Side-chain replacements in a nanobody directed at a Brevundimonas SPOR domain-containing protein

The target was a SPOR domain-containing protein from Brevundimonas.

Target sequence: PAREPARTAARAPAGRWAVQVGAFRDEKVANDWLTELNRRFRTQFAAAERNVQTAGDWYRSRFTGLTETGAKSACEALAERRVTCMVIGPD

Starting nanobody, numbered sequentially along the chain: QVQLVESGGGLVQPRGSLRLSCAASGFTLSSLEVSWYRQAPGKEREMVSTIVIGLGYTNYSDSVKGRFTISRDNAKNTVYLHMNSLKPEDTAVYYCNAQVFFKDPWGQGTQVTVSS

Backbone model:
Amino acid sequence: PAREPARTAARAPAGRWAVQVGAFRDEKVANDWLTELNRRFRTQFAAAERNVQTAGDWYRSRFTGLTETGAKSACEALAERRVTCMVIGPD
Amino acid sequence: QVQLVESGGGLVQPRGSLRLSCAASGFTLSSLEVSWYRQAPGKEREMVSTIVIGLGYTNYSDSVKGRFTISRDNAKNTVYLHMNSLKPEDTAVYYCNAQVFFKDPWGQGTQVTVSS
């Protein structure tokens, strides 16, 4: 039973890292922020997925599916423009 | 430490004005949603005004629209609530709030008292 799934033609997505770029009381606003940042920082987020995580009364704007290096590099770029960014690692 | 501190409250006559400040330390406000809430004795905390700094959105509750203005000063890392045409019903403790890095602190607030 200890066998790997059948090999695919493409690698699984490399990244389990994410960045959180804001938290908002309204889900539409959380998505609007992701859309805006995706436009402004296309290089950093081209391969990322956009995700809104619900946590209590907050909607957290996240870019997911990043490598460790990609997440750290993205937050460095955002910080230079005074945009809040926190690297989130896999558990 | 990540902290929001409210100030600028006081006792004021009806139709008077006050400016409240919400100063952030340990983080930058410039891309966040910052909200002012108020709570009068015996009542639930209610939203007064919100600014989504990175998108330029502002919003006001119906009870304060036209009288209150929310604004920010990036150099001072501070959000303001400019309150004009104050009424006794505006008497409350005013709080600001934002979520930063999994924290959503509520400070001690600042008391606004409008009396005749």

All structures and binding outcomes described here were computed predictions, not measurements.

The S31D mutant, altered in CDR1, ranked far lower than the starting design. Nanobody Ser31 had rested against target Trp33 and Val83 and formed hydrogen bonds with Thr84, including its backbone. Asp31 retained only the Trp33 contact. A carboxylate cannot donate a hydrogen bond as a hydroxyl does, and its charge was probably costly beside these nonpolar residues.

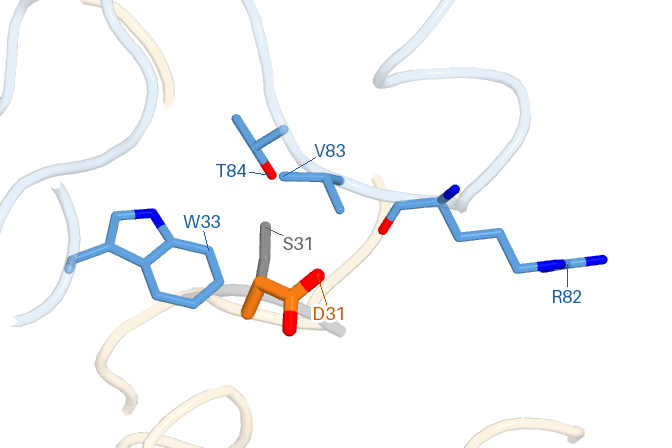
The S31D site with target Trp33, Arg82, Val83 and Thr84; close-ups show old side chains in gray, new ones in orange and target residues in blue. Dashes in these pictures mark polar contacts in a single prediction; the discussion ignores those that don't recur across predictions.

S31E also greatly reduced predicted binding. No reliable pose was obtained, so the contacts of Glu31 could not be assessed. Lengthening the acidic side chain offered no rescue, which suggested that the space beside target Trp33, Val83 and Thr84 suited a small, neutral group.

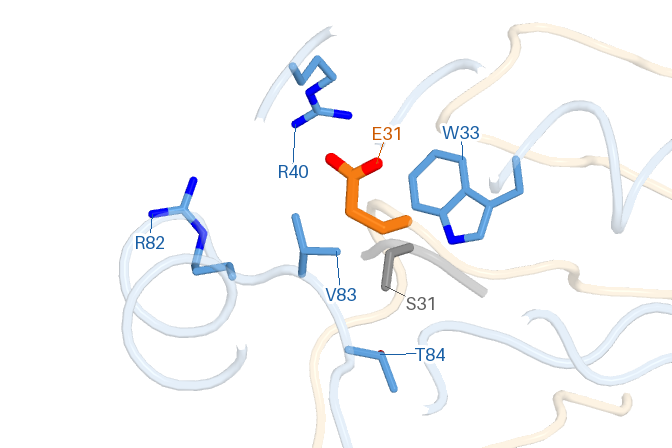
The S31E site with target Trp33, Arg40, Arg82, Val83 and Thr84.

The double mutant S31T+G54A ranked far below the current lead, still the starting design. Thr31 preserved the packing and hydrogen bonds of serine, while Ala54 in CDR2 pressed against target Trp33, which glycine had only grazed. The contacts did not explain the decline. Either added methyl group might have crowded the site, but their effects could not be separated.

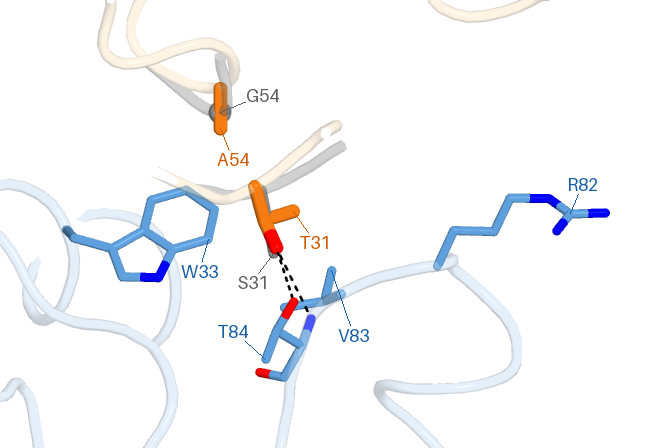
The S31T+G54A replacements with target Trp33, Arg82, Val83 and Thr84.

With L32Y, in CDR1, predicted affinity was much lower. Nanobody Leu32 had lain against target Thr84, whereas the tyrosine mutant could not be placed on the target with confidence. The longer, rigid ring may have been too large for the space that leucine filled.

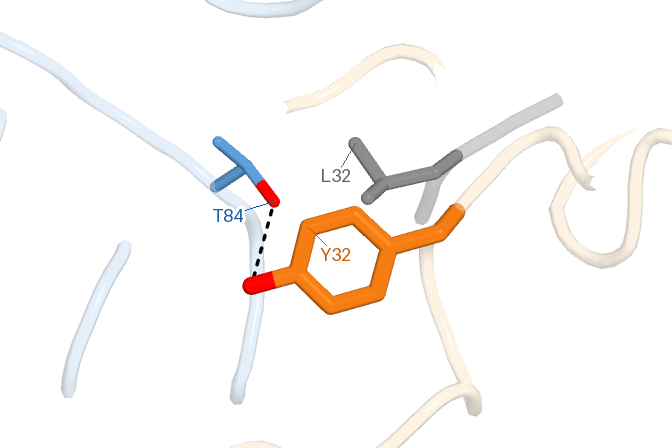
The L32Y site with target Thr84.

F101A, in CDR3, was predicted to bind worse. The nanobody's Phe101 ring had covered target Thr84 and Met86, but alanine made only marginal contact with Met86. Methionine packs well against aromatic rings, and the loss of this nonpolar surface was the likely cause.

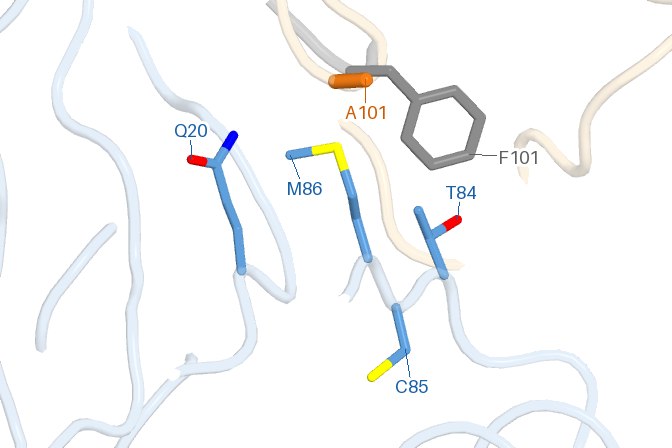
The F101A site with target Gln20, Thr84, Cys85 and Met86.

Predicted binding was sharply reduced for L55W+F101Y. In the current lead, CDR2 Leu55 lay along a target helix at Asp32, Trp33 and Glu36, and Phe101 sat on target Thr84 and Met86. The mutant gave no dependable pose. Both replacements added bulk at existing contacts, and either could have been responsible.

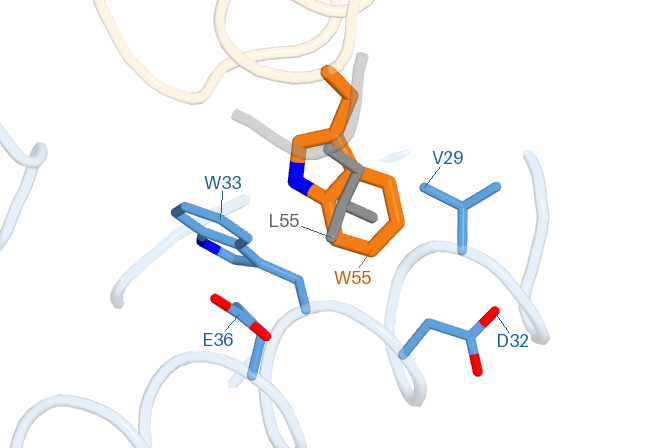
The L55W site of the double mutant with target Val29, Asp32, Trp33 and Glu36.

L32G ranked lower than the current lead. Glycine gave up the contact with target Thr84 and only brushed target Phe24. Hydrogen bonds from CDR3 also disappeared, those of Gln99 to target Arg60 and of Asp104 to target Trp58. Leu32 may therefore have helped to position the neighboring loop, with glycine too small for that role and tyrosine too large.

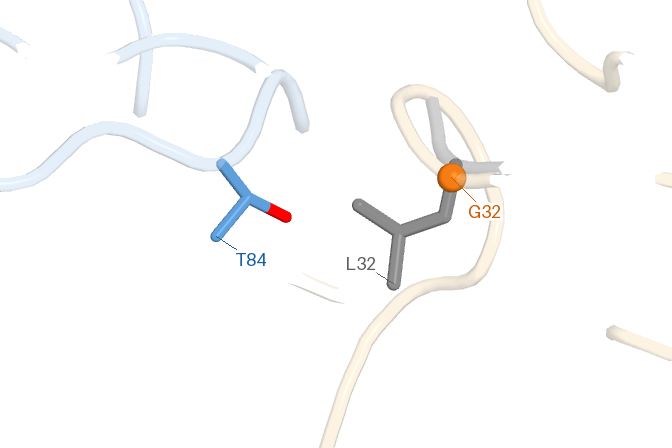
The L32G site with target Thr84.

The L32I+F101L mutant was predicted to bind far worse, and its placement on the target was uncertain. Both original side chains had contacted target Thr84, and Phe101 had also reached Met86. Preserving hydrophobic character was not enough, perhaps because shape mattered here, although neither replacement was tested alone.

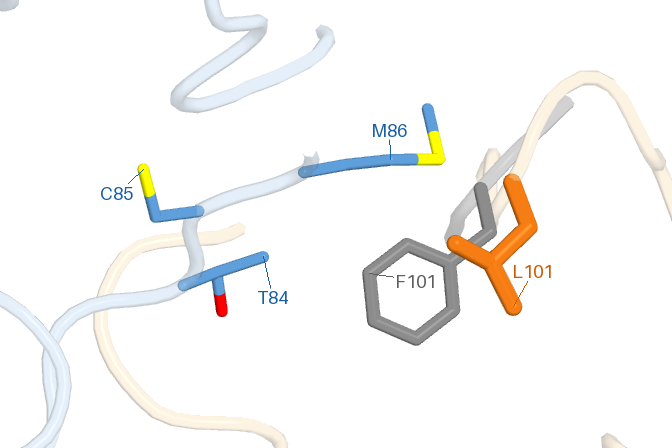
The F101L site of the double mutant with target Thr84, Cys85 and Met86.

L55M lowered predicted affinity substantially. Met55 still touched target Asp32 and Trp33 but no longer reached Glu36, and the nearby hydrogen bond from nanobody Tyr57 to target Asp32 was lost. Branched leucine probably seated CDR2 against the helix more firmly than the flexible, unbranched methionine did.

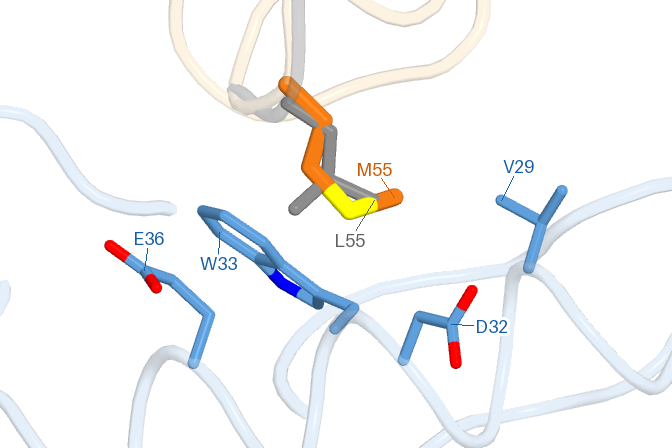
The L55M site with target Val29, Asp32, Trp33 and Glu36.

S31E+G54A ranked far lower. No trustworthy pose emerged to compare with the current lead, in which both positions adjoined target Trp33. Because S31E alone had behaved similarly, the result showed only that Ala54 did not compensate for it.

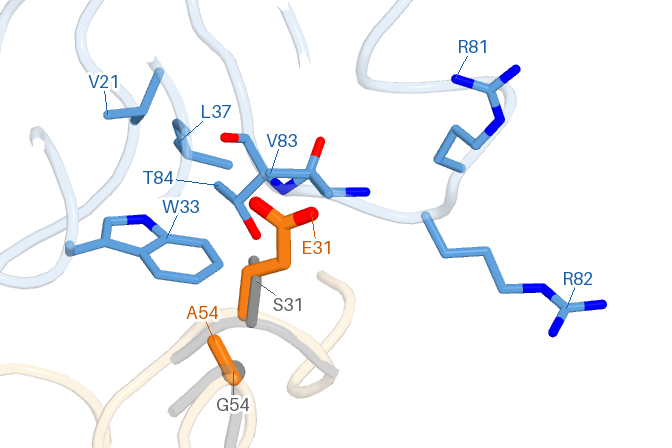
The S31E+G54A mutant superposed on the earlier design's pose, with target Val21, Trp33, Leu37, Arg81, Arg82, Val83 and Thr84.

V100F, in CDR3, reduced predicted binding. Val100 had made no consistent contact with the target, whereas Phe100 reached target Thr84, and framework Tyr37 came to rest against target Arg25. However, nanobody Asp104 lost both its hydrogen bond and its packing with target Trp58. Accommodating the ring may have shifted CDR3, trading a useful contact for less valuable ones.

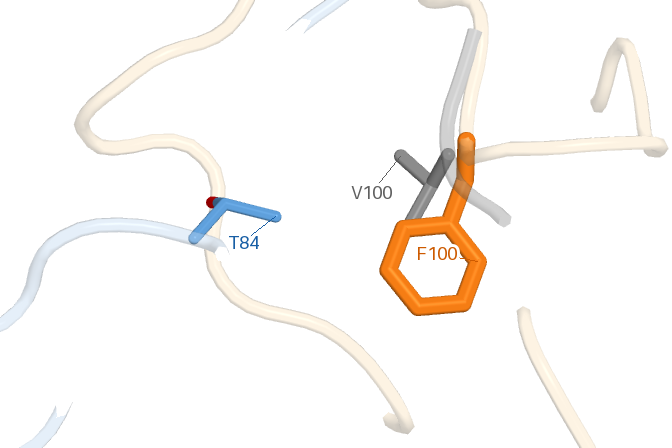
The V100F site with target Thr84.

Predicted binding was essentially unchanged by S30E, in CDR1, and the replacement was not retained. Ser30 had formed a hydrogen bond with the backbone of target Arg82, while Glu30 lay against that residue without forming a salt bridge. The exchange appeared roughly even, and placing an acid near an arginine brought no evident benefit.

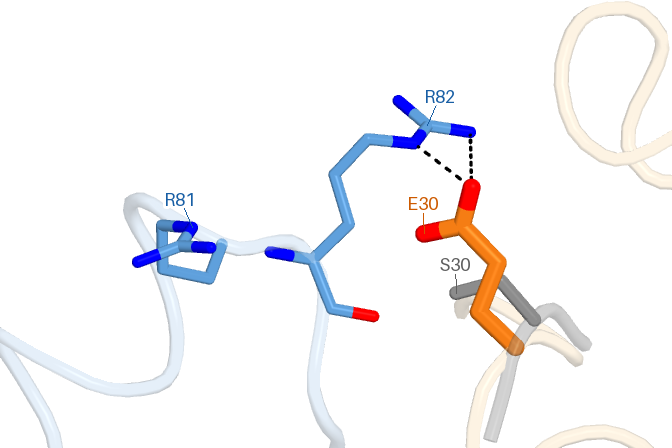
The S30E site with target Arg81 and Arg82.

Q99F+D104E, both in CDR3, improved predicted binding and became the current lead. Phe99 kept the packing of glutamine on target Ala23 and Trp58 but gave up the hydrogen bond to Arg60. Glu104 maintained the hydrogen bond and packing with target Trp58 and added a salt bridge to Arg25, presumably reached through its extra methylene group. This mutant alone could not apportion the gain between the replacements.

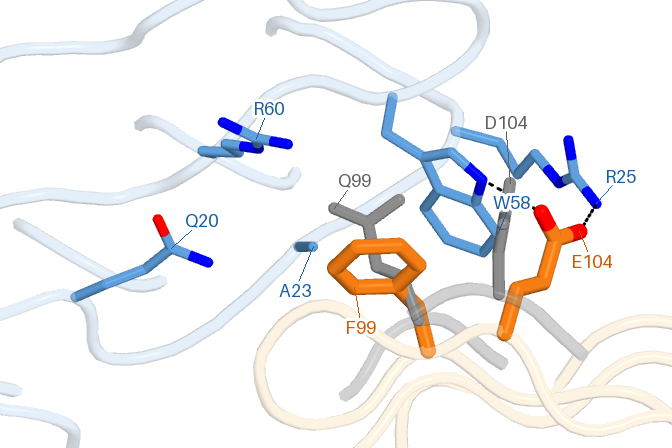
The Q99F+D104E replacements with target Gln20, Ala23, Arg25, Trp58 and Arg60.

On this new background, G54Y was predicted to bind much worse. Tyr54 packed against target Trp33, where glycine had made only a glancing contact, so the contacts offered no direct explanation. The CDR2 turn may have needed the small size or backbone freedom of glycine, an interpretation also compatible with both Ala54 double mutants.

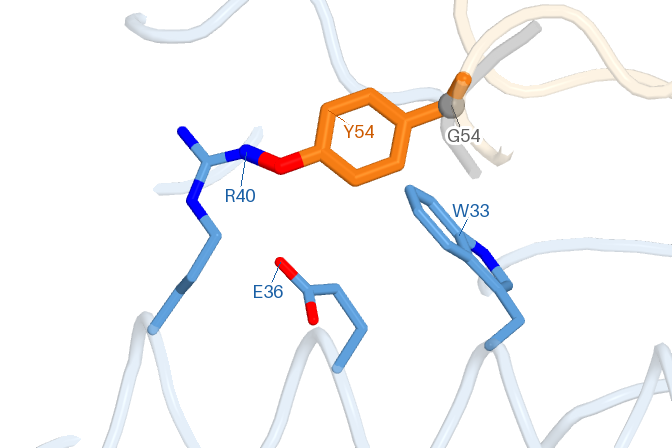
The G54Y site with target Trp33, Glu36 and Arg40.

The reversion E104D ranked below the current lead. With Phe99 still present, Asp104 lost the salt bridge to target Arg25 and the hydrogen bond to target Trp58, which it now scarcely touched. This isolated a contribution from Glu104. Since the charge was the same, the advantage of glutamate most likely lay in its reach.

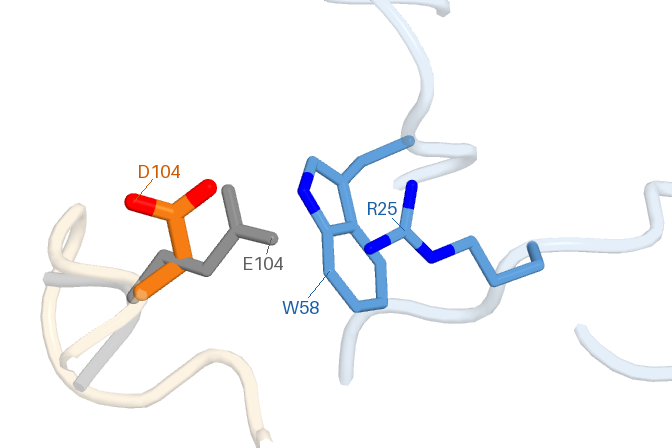
The E104D site with target Arg25 and Trp58.

Predicted affinity was lower with V52M, in CDR2. Like valine, methionine packed on target Phe24 and Val29, so no lost contact accounted for the result. The compact valine may simply have fitted this nonpolar patch better than a longer chain that had to be immobilized on binding.

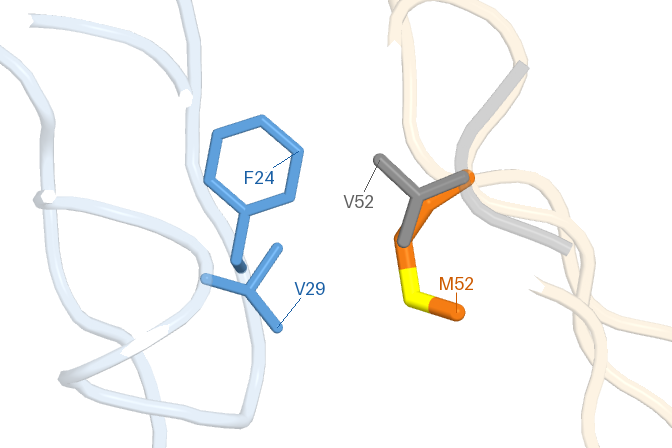
The V52M site with target Phe24 and Val29.

E33H+Y57S caused a large reduction in predicted binding, and no credible pose was found. In the current lead, CDR1 Glu33 lay against target Phe24 and Arg25 and formed a hydrogen bond with the Arg25 backbone. CDR2 Tyr57 packed on target Val29 and Asp32 and was hydrogen-bonded to the latter. Removing the acid beside an arginine or removing the aromatic ring could each have been damaging.

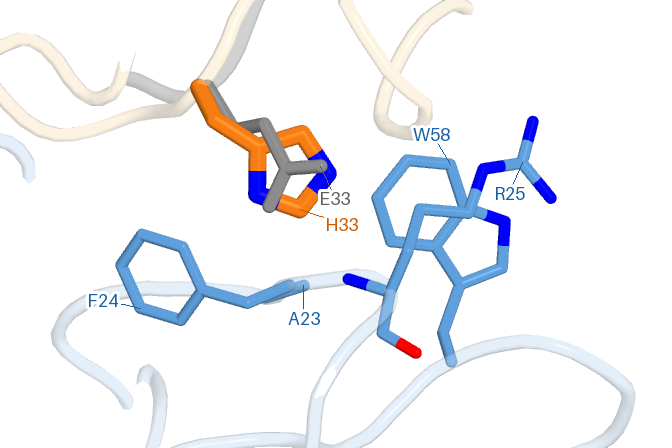
The E33H site of the double mutant superposed on the earlier design's pose, with target Ala23, Phe24, Arg25 and Trp58.

F99I ranked higher and became the current lead, with Glu104 carried forward. Ile99 retained the contacts with target Ala23 and Trp58 and extended them to Phe24 and Arg25. Nanobody Phe101 gained packing on target Cys85 and a backbone hydrogen bond to target Gln20, while the backbone of framework Asn74 bonded to target Arg82. In exchange, target Arg25 lost its packing with Glu33 and its hydrogen bond with Asn97, and target Trp58 lost its hydrogen bond with Glu104. The smaller, branched side chain probably allowed CDR3 to settle more closely, outweighing these losses.

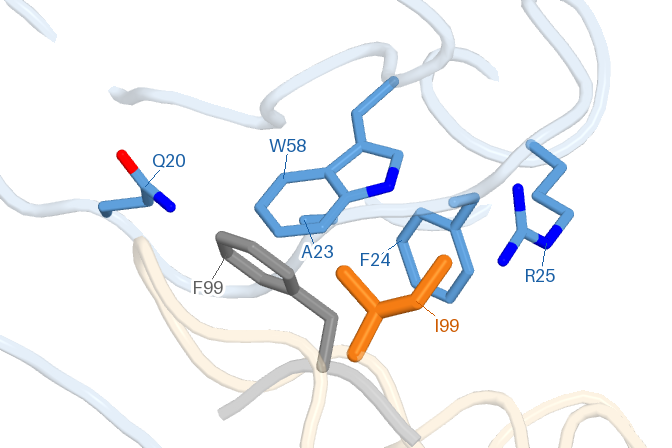
The F99I site with target Gln20, Ala23, Phe24, Arg25 and Trp58.

S30I+F101P was predicted to bind worse than the current lead. Ile30 exchanged the hydrogen bond to the target Arg82 backbone for packing. Pro101 still touched target Thr84 and Met86 but lost Cys85 and the backbone hydrogen bond to Gln20, consistent with proline lacking an amide hydrogen. The earlier tolerance of Glu30 pointed toward proline as the costlier replacement, but did not establish this.

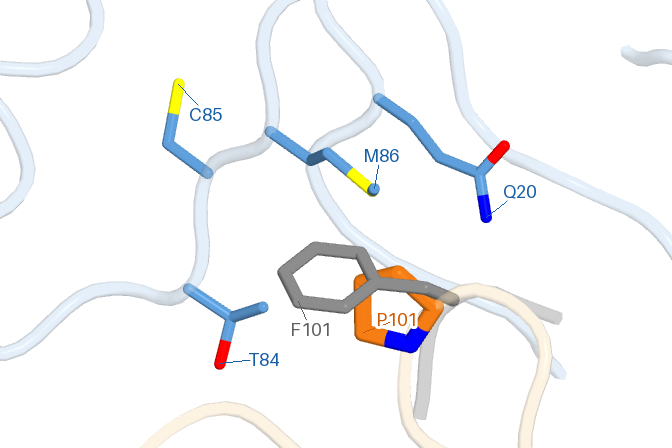
The F101P site of the double mutant with target Gln20, Thr84, Cys85 and Met86.

The best design overall differed from the start by Q99I+D104E. It ranked far higher than the starting nanobody, and its interface was predicted with confidence.

Final nanobody sequence: QVQLVESGGGLVQPRGSLRLSCAASGFTLSSLEVSWYRQAPGKEREMVSTIVIGLGYTNYSDSVKGRFTISRDNAKNTVYLHMNSLKPEDTAVYYCNAIVFFKEPWGQGTQVTVSS

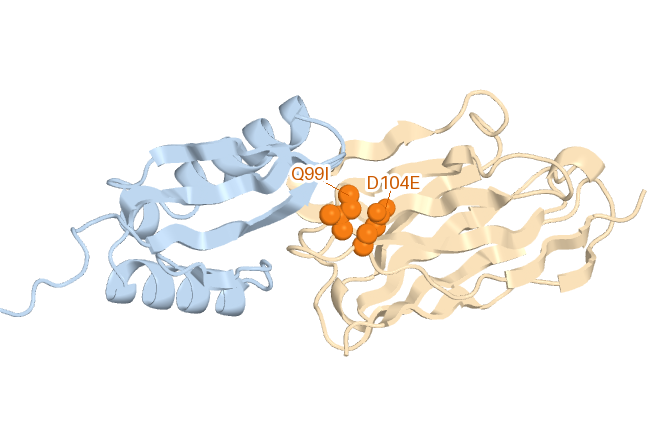
The whole final complex, with the target in pale blue, the nanobody in pale orange and side chains that differ from the start as orange spheres.

Taken together, the predictions favored a CDR3 closely matched to the target surface around Ala23, Phe24, Arg25 and Trp58. Nanobody position 99 did best with branched, nonpolar isoleucine, and position 104 with an acid long enough to reach target Arg25. Phenylalanine was favored at 101, over target Thr84, Cys85 and Met86. The unvaried Phe102 extended this packing to target Arg60, Met86 and Ile88.

In CDR1, the predictions favored the small hydroxyl of Ser31 and the leucine at 32, both against target Thr84, whereas position 30 tolerated glutamate. In CDR2, they favored compact Val52 on target Phe24 and Val29, Leu55 along the helix, and glycine at 54, whose backbone bonded to target Arg40 in the final model. Nanobody Glu33 and Tyr57 provided hydrogen bonds to target Arg25 and Asp32, respectively, but their individual importance was unresolved.

The predictions disfavored acids at nanobody position 31, aromatic rings at 32, 54 or 100, methionine at 52 or 55, and truncation at 32 or 101. Added contact alone did not reliably improve predicted binding; the gains came from adjusting the reach and shape of CDR3 side chains that already faced the target.